Scientist: The target is D-ribose pyranase from Actinomycetes, with this sequence: MLLNLDPVLTGRMLLALDEMGHGDAVVIADAHFTAAKLARKHLIDLPGLTSPRVLAAIRSVVVPDTYAPSLELMECPDGLLPVQSELIAAARLDGAEHRLVERFAFYDLAAEAELVIRTGETRIYGNAIFHKGVTPVPEQGGQA

The starting antibody Fv is: VH: QITLKESGPTLVKPTQTLTLTCTVSGFSLTEYGVHWIRQPPGKALEWLGVIMLQGRKYYNAAFMSRLTITKDNSKNQVVLTMNNMDPVDTATYYCARYDLVEGMSVYWGQGTLVTVSS VL: DIQMTQSPSSLSASVGDRVTITCKASQDVIYVLAWYQQKPGKAPKLLIYDASSLQTGVPDRFSGSGYGTDFTFTISSLQPEDIATYFCQQIYSSRRTFGQGTKLEIK

Structure prediction before any mutation:
């Protein structure tokens, strides 16, 4: 456990998140998503946590992309489900956009992600793809 | 109160195009998708398709070559168009909305019987 | 599309009998399956959602179980008013396919 970091953020997760470039994706997958063969690169299992809880932890150290929608959720014909509203809230988009993606297109996007986190989220449609933005750097003094 | 009501012709000749309108009340088409389902007399329910809240559509593969679903959010209307009708397409046609927020609810229209005969 | 196969297609039973109907999905639908009762001339009535959850106002003689691809619907003690056709429907996919139905009659 490190000071000033959400306890969810393990060393493996921090390494993977730090190595992501601008626009790279992390998938926060519900417990049902694994049948679609998620990970091509990095897979981390967090079976005791919900998907919004994990997304909130990631968002505490990663800013959203602003060049394209930074949060992608699986489109549900029945409107936004409570788990999806929680995911939007957890993403703290601050003016960045989210979009709803058809189920099979979502699987295709997920296959390109740098990191897949498999959570214990049992509610359907509890998946998200989050795209990393450019981390702000404090203004550095110049030599006048 | 959430309601859905199908309207349109009750008799269609073979080869003609069927157009049915589902008029909705008590909810917004920008927030919920609407499904079309039919049932031939004495036969199984057949899911035909859905138009989703952002306008994306999915159709049953068996009908997709002749089926179109559109909507007008401001008029609270969802329109089913089915080309090249055949007597086997005689059925009661329903529009329906699901709600999965707290368990499950399904809101059905009253249904409209469409007879296809020469 | 996910195919839903019900068994049997028709069933005749006596009042008080235990009745079992099955539904098989061609692909994994986890627990997201509903059971409906339909009486002639009426829209289907939802009895069970999420495979085993009883809808409000539905008698507890109705029950469901299953996960993945194999699902079971049971009436523990058949009543005369249970004459109907019963359908399963998977809700997992946006393409919400139905089983072909089971017509239940009283002997």
């Amino acid at each position: 456990m490190l000071l000033n970091l959400d306890p969810v953020l393990t060393g493996r997760m921090l390494l993977a998140l730090d190595e992501m470039g601008h626009g790279d994706a992390v998938v926060i997958a519900d417990a049902h998503f694994t049948a679609a063969k998620l990970a091509r690169k990095h897979l981390i299992d967090l079976p005791g946590l919900t998907s919004p809880r994990v997304l909130a932890a990631i968002r505490s150290v990663v800013v959203p992309d602003t060049y394209a929608p930074s949060l992608e959720l699986m489109e549900c014909p029945d409107g936004l489900l409570p788990v999806q509203s929680e995911l939007i809230a957890a993403a703290r988009l601050d003016g960045a956009e989210h979009r709803l993606v058809e189920r099979f297109a979502f699987y295709d996007l997920a296959a390109e992600a740098e990191l897949v986190i498999r959570t214990g989220e049992t509610r359907i449609y509890g998946n998200a793809i989050f795209h990393k933005g450019v981390t702000p750097v404090p203004e550095q003094g110049g030599q006048a | 109160q959430i309601t859905l009501k199908e309207s349109g012709p009750t008799l269609v000749k073979p080869t003609q195009t069927l157009t049915l309108t589902c008029t909705v009340s008590g909810f917004s088409l920008t927030e919920y998708g609407v499904h079309w389902i039919r049932q031939p007399p004495g036969k199984a329910l057949e899911w035909l398709g859905v138009i989703m809240l952002q306008g994306r559509k999915y159709y049953n593969a068996a009908f997709m070559s002749r089926l179109t679903i559109t909507k007008d959010n401001s008029k609270n209307q969802v329109v089913l168009t089915m080309n090249n009708m055949d007597p086997v397409d005689t059925a009661t046609y329903y529009c329906a909305r699901y709600d999965l927020v707290e368990g499950m609810s399904v809101y059905w229209g009253q249904g409209t019987l469409v007879t296809v005969s020469s | 599309d996910i195919q839903m196969t019900q068994s049997p297609s028709s069933l005749s039973a006596s009042v008080g009998d235990r009745v079992t109907i099955t539904c098989k999905a061609s692909q994994d639908v986890i627990y997201v399956l509903a059971w409906y009762q339909q009486k002639p001339g009426k829209a289907p009535k939802l009895l069970i959602y999420d495979a085993s959850s009883l809808q409000t106002g539905v008698p507890d003689r109705f029950s469901g179980s299953g996960y993945g691809t194999d699902f079971t619907f049971t009436i523990s003690s058949l009543q005369p008013e249970d004459i109907a056709t019963y359908f399963c429907q998977q809700i997992y996919s946006s393409r919400r396919t139905f089983g072909q139905g089971t017509k239940l009659e009283i002997k």

Colleague: All structures and binding changes here are computed predictions, not laboratory measurements.

Scientist: Numbering sequentially along each chain, with H: and L: for the antibody's heavy and light chains and no prefix for the target, the first mutation is H:M52T in CDR-H2. What happens?

Colleague: It is predicted to improve binding, and the variant becomes the working design. Methionine lies against E75, C76 and P77. The shorter threonine still meets E75 and P77, and adds a hydrogen bond to E75. Its neighbours engage too: H:L53 reaches E75 and P77, and the H:Q54 backbone bonds to E75. That closer fit seems to outweigh the contacts lost between H:H35 and P77 and around L:Y92.

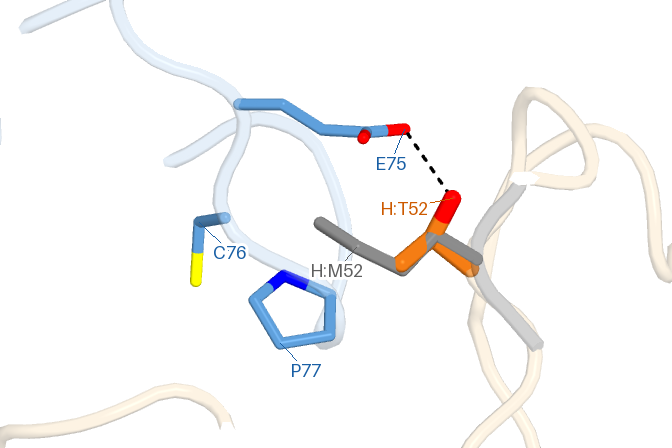
H:M52T beside target E75, C76 and P77, with the old side chain gray, the new one orange and target residues blue. The close-ups each come from a single predicted structure, whose polar contacts are dashed; some don't hold up in repeat predictions, and the text doesn't count them.

Scientist: What about L:S94G in CDR-L3?

Colleague: Predicted affinity falls, so serine stays. Both residues only graze P77 and Y125, so the contacts don't explain it. Glycine may make the loop too flexible.

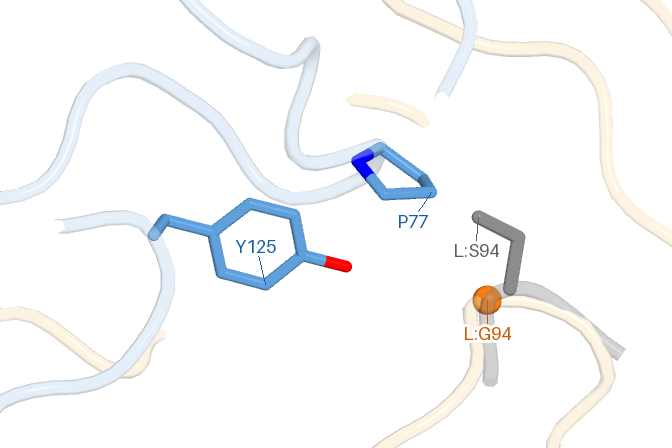
L:S94G near target P77 and Y125.

Scientist: The next round combines H:Y32D, L:I30E and L:R96T. How does it fare?

Colleague: Predicted affinity falls sharply, and the antibody can't be placed reliably. In the working design, H:Y32 skims P77 through G79, L:I30 rests against target histidine H32, and L:R96 forms a salt bridge with D78. Removing that bridge while adding a carboxylate near D78 is plausibly costly, though no mutation is isolated here.

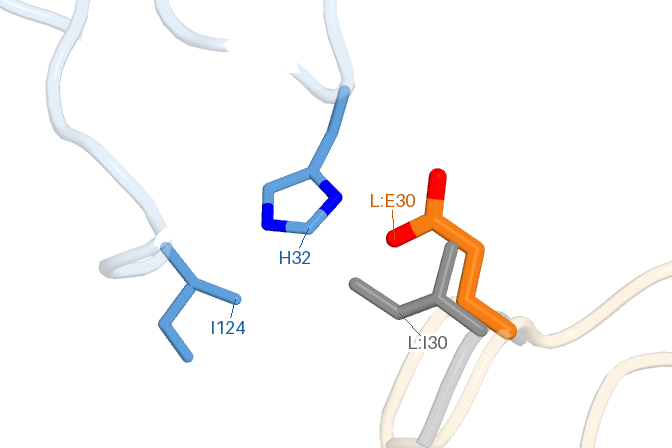
L:I30E with target H32 and I124, the variant overlaid on the earlier design's pose.

Scientist: And H:G33M, H:T52K and H:Y98K, one in each heavy-chain CDR?

Colleague: Together they are predicted to impair binding severely, leaving no dependable pose. The original residues hold one target loop: H:G33 makes a backbone-to-backbone hydrogen bond with P77, H:T52 bonds to E75, and H:Y98 leans on D78. Lysine might seem suited to those acids, but long side chains may not fit so close to the loop.

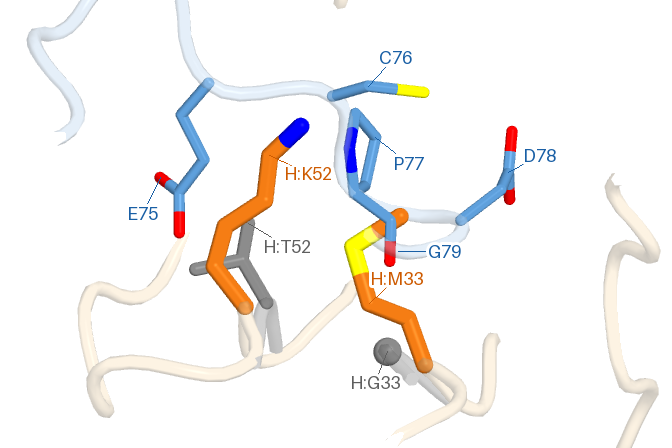
H:T52K and H:G33M with target E75 through G79, superimposed on the earlier design's pose.

Scientist: What comes of H:Y32G, H:T52Y and H:R56F?

Colleague: A large fall in predicted affinity. Tyrosine at H:52 still touches E75 and P77 but lacks threonine's hydrogen bond. Phenylalanine at H:56 keeps contact with E102 but gives up the salt bridge to E75. Glycine at H:32 remains peripheral. New hydrogen bonds from H:Y58 to E102 and from H:R97 to the D78 backbone don't compensate, which suggests that E75 needs polar partners.

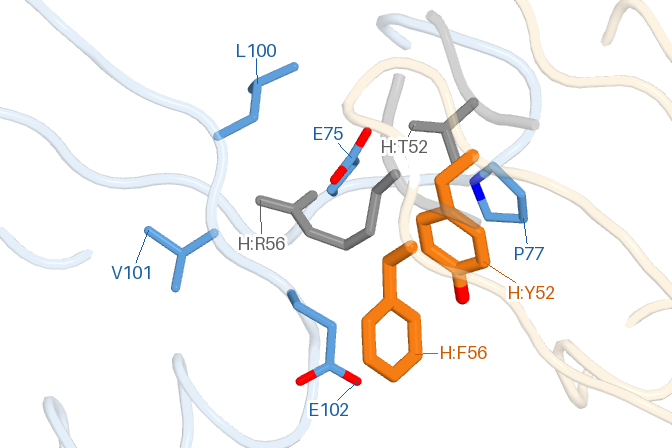
H:T52Y and H:R56F among target E75, P77, L100, V101 and E102.

Scientist: What does H:G33S do by itself?

Colleague: It is predicted to impair binding greatly. Glycine's backbone bonds to that of P77, whereas the serine variant has no trustworthy placement. CDR-H1 probably comes too close to the target to allow a side chain, or needs a backbone shape that favors glycine. This could also account for the round containing H:G33M.

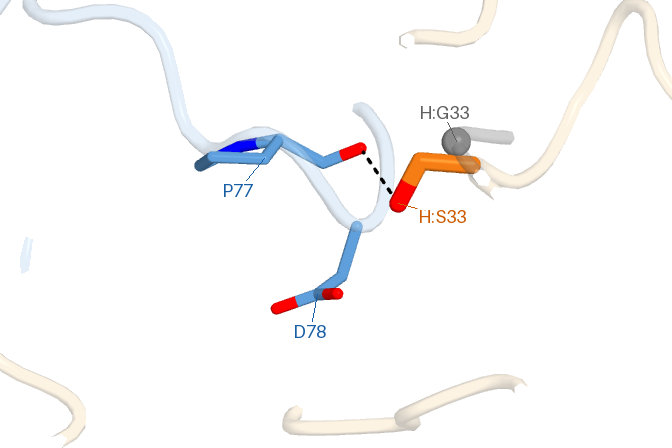
H:G33S beside target P77 and D78.

Scientist: How about H:Q54V in CDR-H2?

Colleague: Predicted affinity is about the same, and glutamine stays. It lies against E75 and L100, with a backbone hydrogen bond to E75. Valine only brushes them, while L:Y92 regains its packing against R103. Either those changes offset each other or glutamine's contacts contribute little.

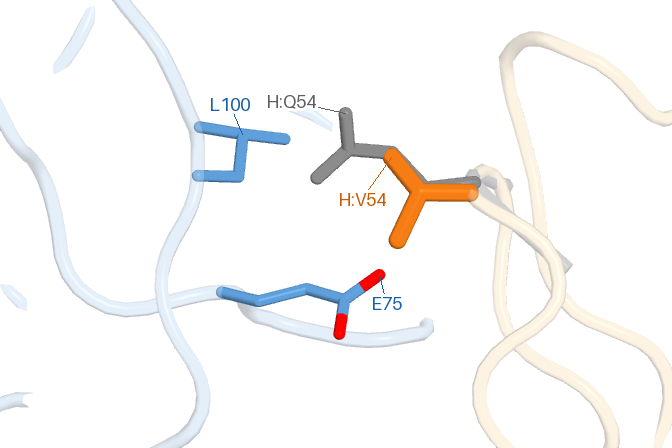
H:Q54V with target E75 and L100.

Scientist: Back in CDR-L3, what does L:S94D do?

Colleague: Predicted affinity rises, and the mutation joins the working design. Where serine hardly reaches P77 and Y125, aspartate settles against the proline and hydrogen-bonds to the tyrosine. H:Q54 also gains a bond to the backbone of target L100. The new carboxylate sits near the like-charged E102, but the added contacts apparently outweigh any repulsion.

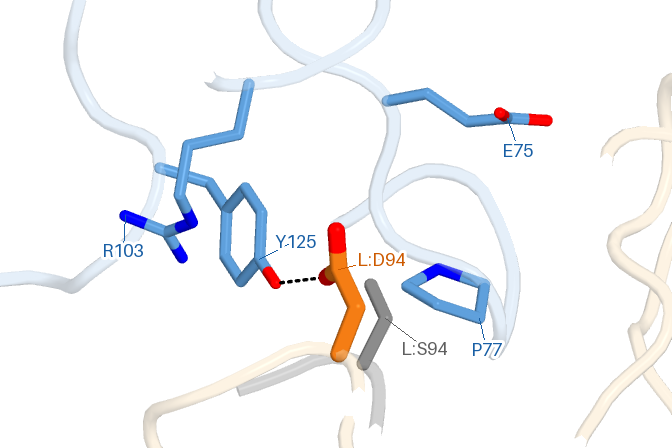
L:S94D among target E75, P77, R103 and Y125.

Scientist: Next are H:G103R, L:I30L and L:Y92E together. What is the result?

Colleague: They are predicted to impair binding, so the set is dropped. The light-chain contacts look reasonable: leucine keeps isoleucine's contact with H32, and glutamate retains the backbone hydrogen bond to R103 while adding a salt bridge to it. Neither glycine nor arginine at H:103 steadily touches the target. Elsewhere, H:L53 loses P77, while H:R56 and L:Y31 gain packing. The contacts alone don't identify the cause.

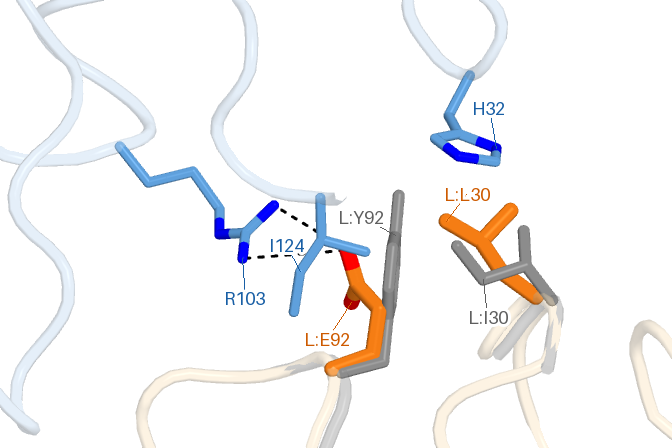
L:Y92E and L:I30L with target H32, R103 and I124.

Scientist: And H:E31A, H:L53G and L:D94H?

Colleague: Predicted affinity falls. Glycine at H:53 gives up leucine's packing across E75, P77 and G79. Histidine at L:94 stays against P77 but loses the hydrogen bond to Y125, and H:Q54 loses its bond to L100. H:E31 is marginal to begin with, so the other two mutations are likelier causes.

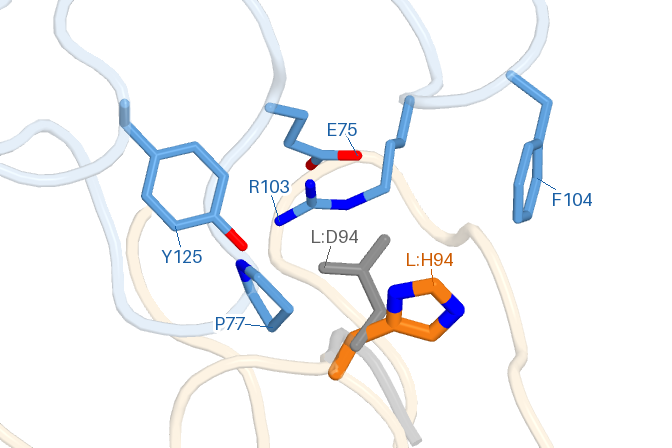
L:D94H with target E75, P77, R103, F104 and Y125.

Scientist: What happens with H:Y98V in CDR-H3?

Colleague: Predicted binding is essentially unchanged, so tyrosine remains. Valine also sits against D78, although H:L53 slips away from G79. A smaller hydrophobic side chain seems able to do the ring's job here.

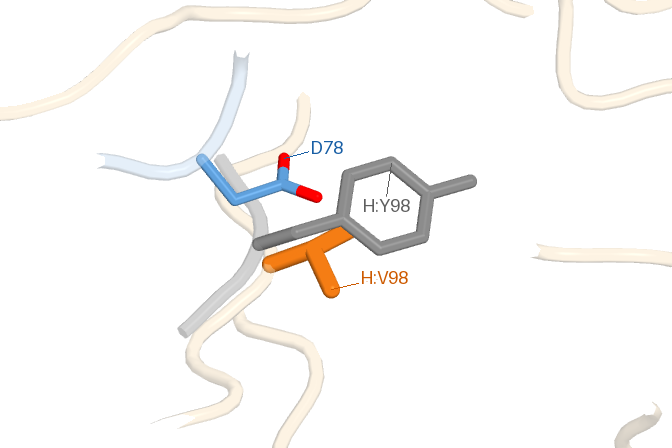
H:Y98V next to target D78.

Scientist: And H:G103R alone, in the same loop?

Colleague: It is predicted to impair binding. Neither residue has a lasting target contact, so the effect is presumably indirect, perhaps through the shape of CDR-H3. It may therefore explain the earlier loss alongside L:I30L and L:Y92E.

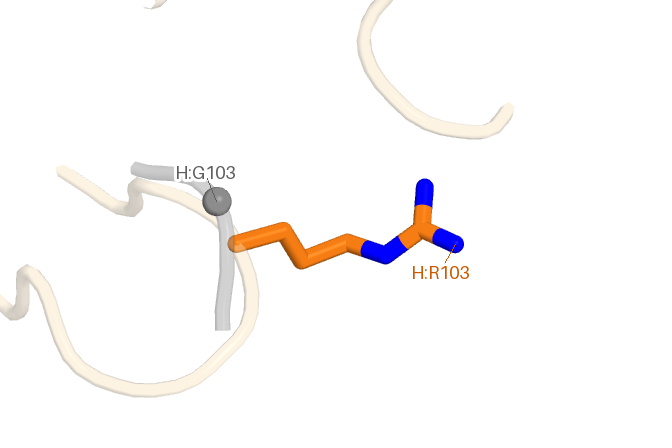
H:G103R, with no target residue close enough to draw.

Scientist: How do H:G33R, H:V50I and H:L100F fare?

Colleague: Predicted affinity falls steeply, with no reliable arrangement of the complex. Beforehand, H:V50 grazes P77 and H:L100 rests on D78, so larger replacements could crowd that loop. But since even serine is poorly tolerated at H:33, arginine there may be explanation enough.

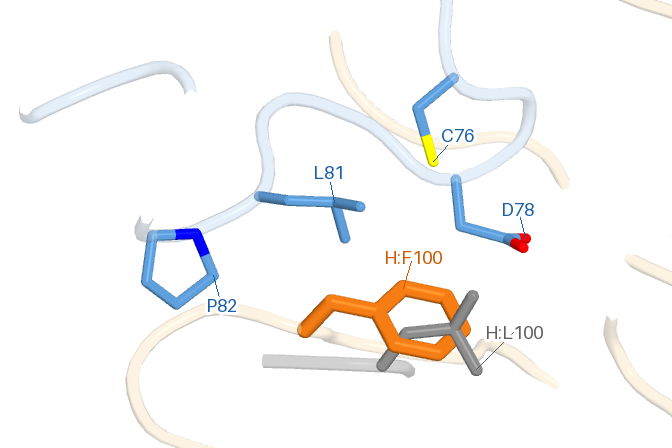
H:L100F near target C76, D78, L81 and P82.

Scientist: What about H:Y32K, H:Y98K and L:V32I?

Colleague: That combination is predicted to impair binding badly. Lysine at H:32 stays at the fringe, like tyrosine, and isoleucine at L:32 keeps valine's contact with I124. The clearer changes are that lysine at H:98 scarcely reaches D78 and H:L53 loses P77. Neither lysine forms a salt bridge, so placing positive charge near an acid doesn't ensure a pairing.

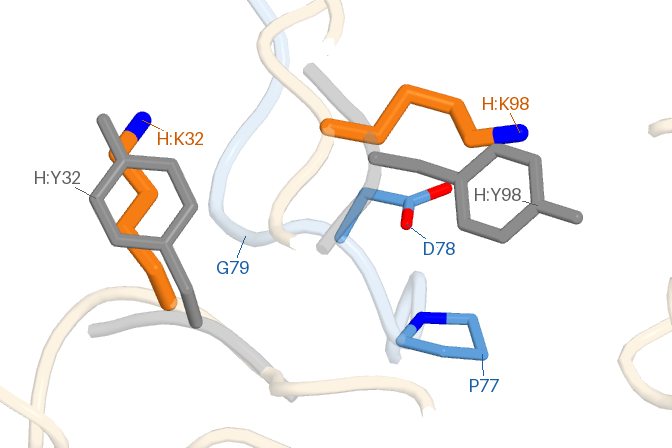
H:Y32K and H:Y98K beside target P77, D78 and G79.

Scientist: What about H:Y32F, H:L53F and L:Y92E?

Colleague: They are predicted to improve binding, and all three enter the working design. Phenylalanine at H:53 keeps leucine's contacts with E75 and G79, extends to target L100, and meets P77 through a backbone-to-backbone hydrogen bond. Glutamate at L:92 again adds a salt bridge to R103, while H:32 stays peripheral. H:Q54 loses its bond to L100, and H:L100 its packing against D78. The broader ring at H:53 and the charge pair plausibly drive the gain, but neither is tested alone.

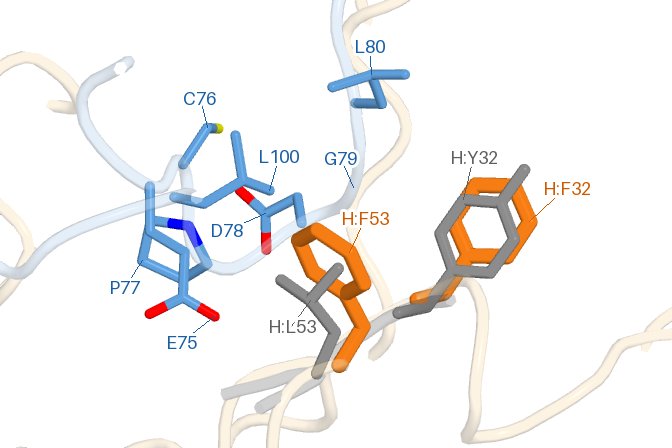
H:L53F and H:Y32F with target E75 through L80 and L100.

Scientist: Does reversing a charge in CDR-H1 with H:E31K matter?

Colleague: Predicted affinity holds about level, and glutamate is retained. Either residue only skims D78 and G79, probably too loosely for its charge to count. H:Q54 picks up hydrogen bonds to E75 and the L100 backbone without evident benefit.

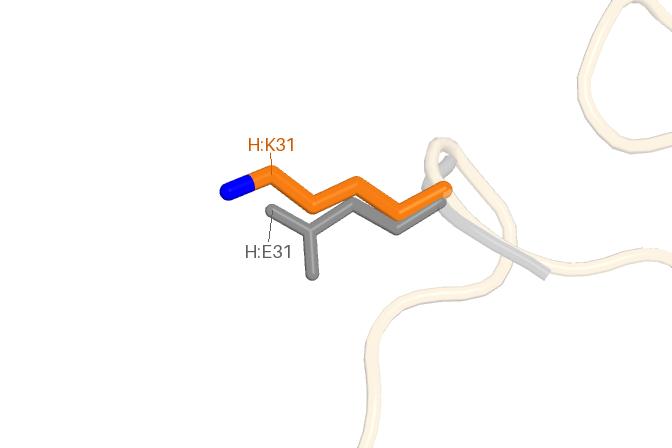
H:E31K, with no target residue near enough to show.

Scientist: And H:V50N, H:Y98S and L:Y31L?

Colleague: Predicted affinity falls a long way, and the pose becomes uncertain. In the working design, L:Y31 in CDR-L1 lies against H32 and I124 and hydrogen-bonds to the backbones of T122 and I124, which leucine's side chain cannot do. The heavy-chain mutations also put small polar groups where valine grazes P77 and tyrosine meets D78. Any of these could contribute.

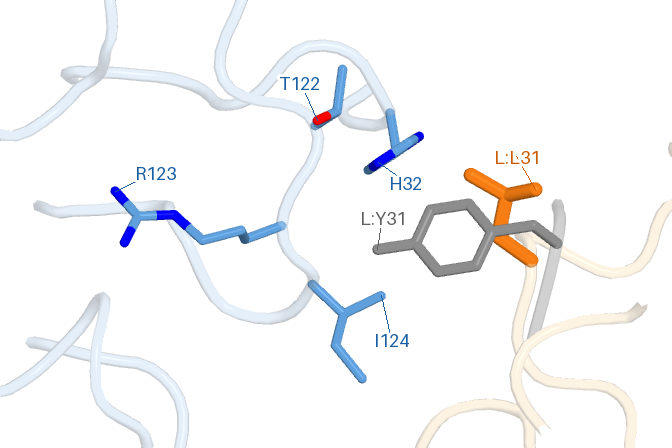
L:Y31L with target H32, T122, R123 and I124, overlaid on the earlier design's pose.

Scientist: Which design comes out best overall?

Colleague: The one carrying H:Y32F, H:M52T, H:L53F, L:Y92E and L:S94D. Its predicted binding is far better than the starting design's, and its interface is modelled with confidence. Its sequence is: VH: QITLKESGPTLVKPTQTLTLTCTVSGFSLTEFGVHWIRQPPGKALEWLGVITFQGRKYYNAAFMSRLTITKDNSKNQVVLTMNNMDPVDTATYYCARYDLVEGMSVYWGQGTLVTVSS VL: DIQMTQSPSSLSASVGDRVTITCKASQDVIYVLAWYQQKPGKAPKLLIYDASSLQTGVPDRFSGSGYGTDFTFTISSLQPEDIATYFCQQIESDRRTFGQGTKLEIK

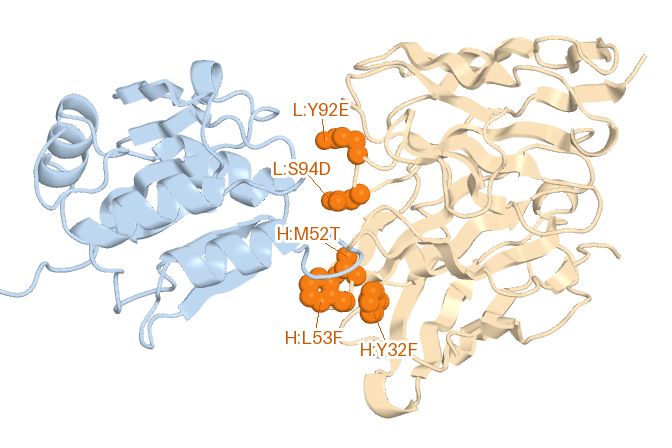
The whole final complex, with the target pale blue, the binder pale orange and side chains that differ from the start as orange spheres.

Scientist: So what does this target want from a binder?

Colleague: The predictions favor a close fit around the loop from E75 to G79. That means glycine at H:33 against P77, a small hydrogen-bonding threonine at H:52 for E75, and probably a large hydrophobic residue at H:53. Arginines at H:56 and L:96 pair with E75 and D78, while either tyrosine or valine serves at H:98.

On the light chain, they favor aspartate at L:94 to accept a hydrogen bond from Y125. Glutamate at L:92 facing R103 and tyrosine at L:31 against H32, T122 and I124 also look useful, though their support, like that for the arginines, comes from combined mutations.

They argue against adding a side chain at H:33, putting arginine at H:103 or glycine at L:94, and stripping E75 or D78 of polar partners. Extra lysines around the acidic loop bring no predicted gain in any variant tried: charge appears to help only where the geometry gives it a partner.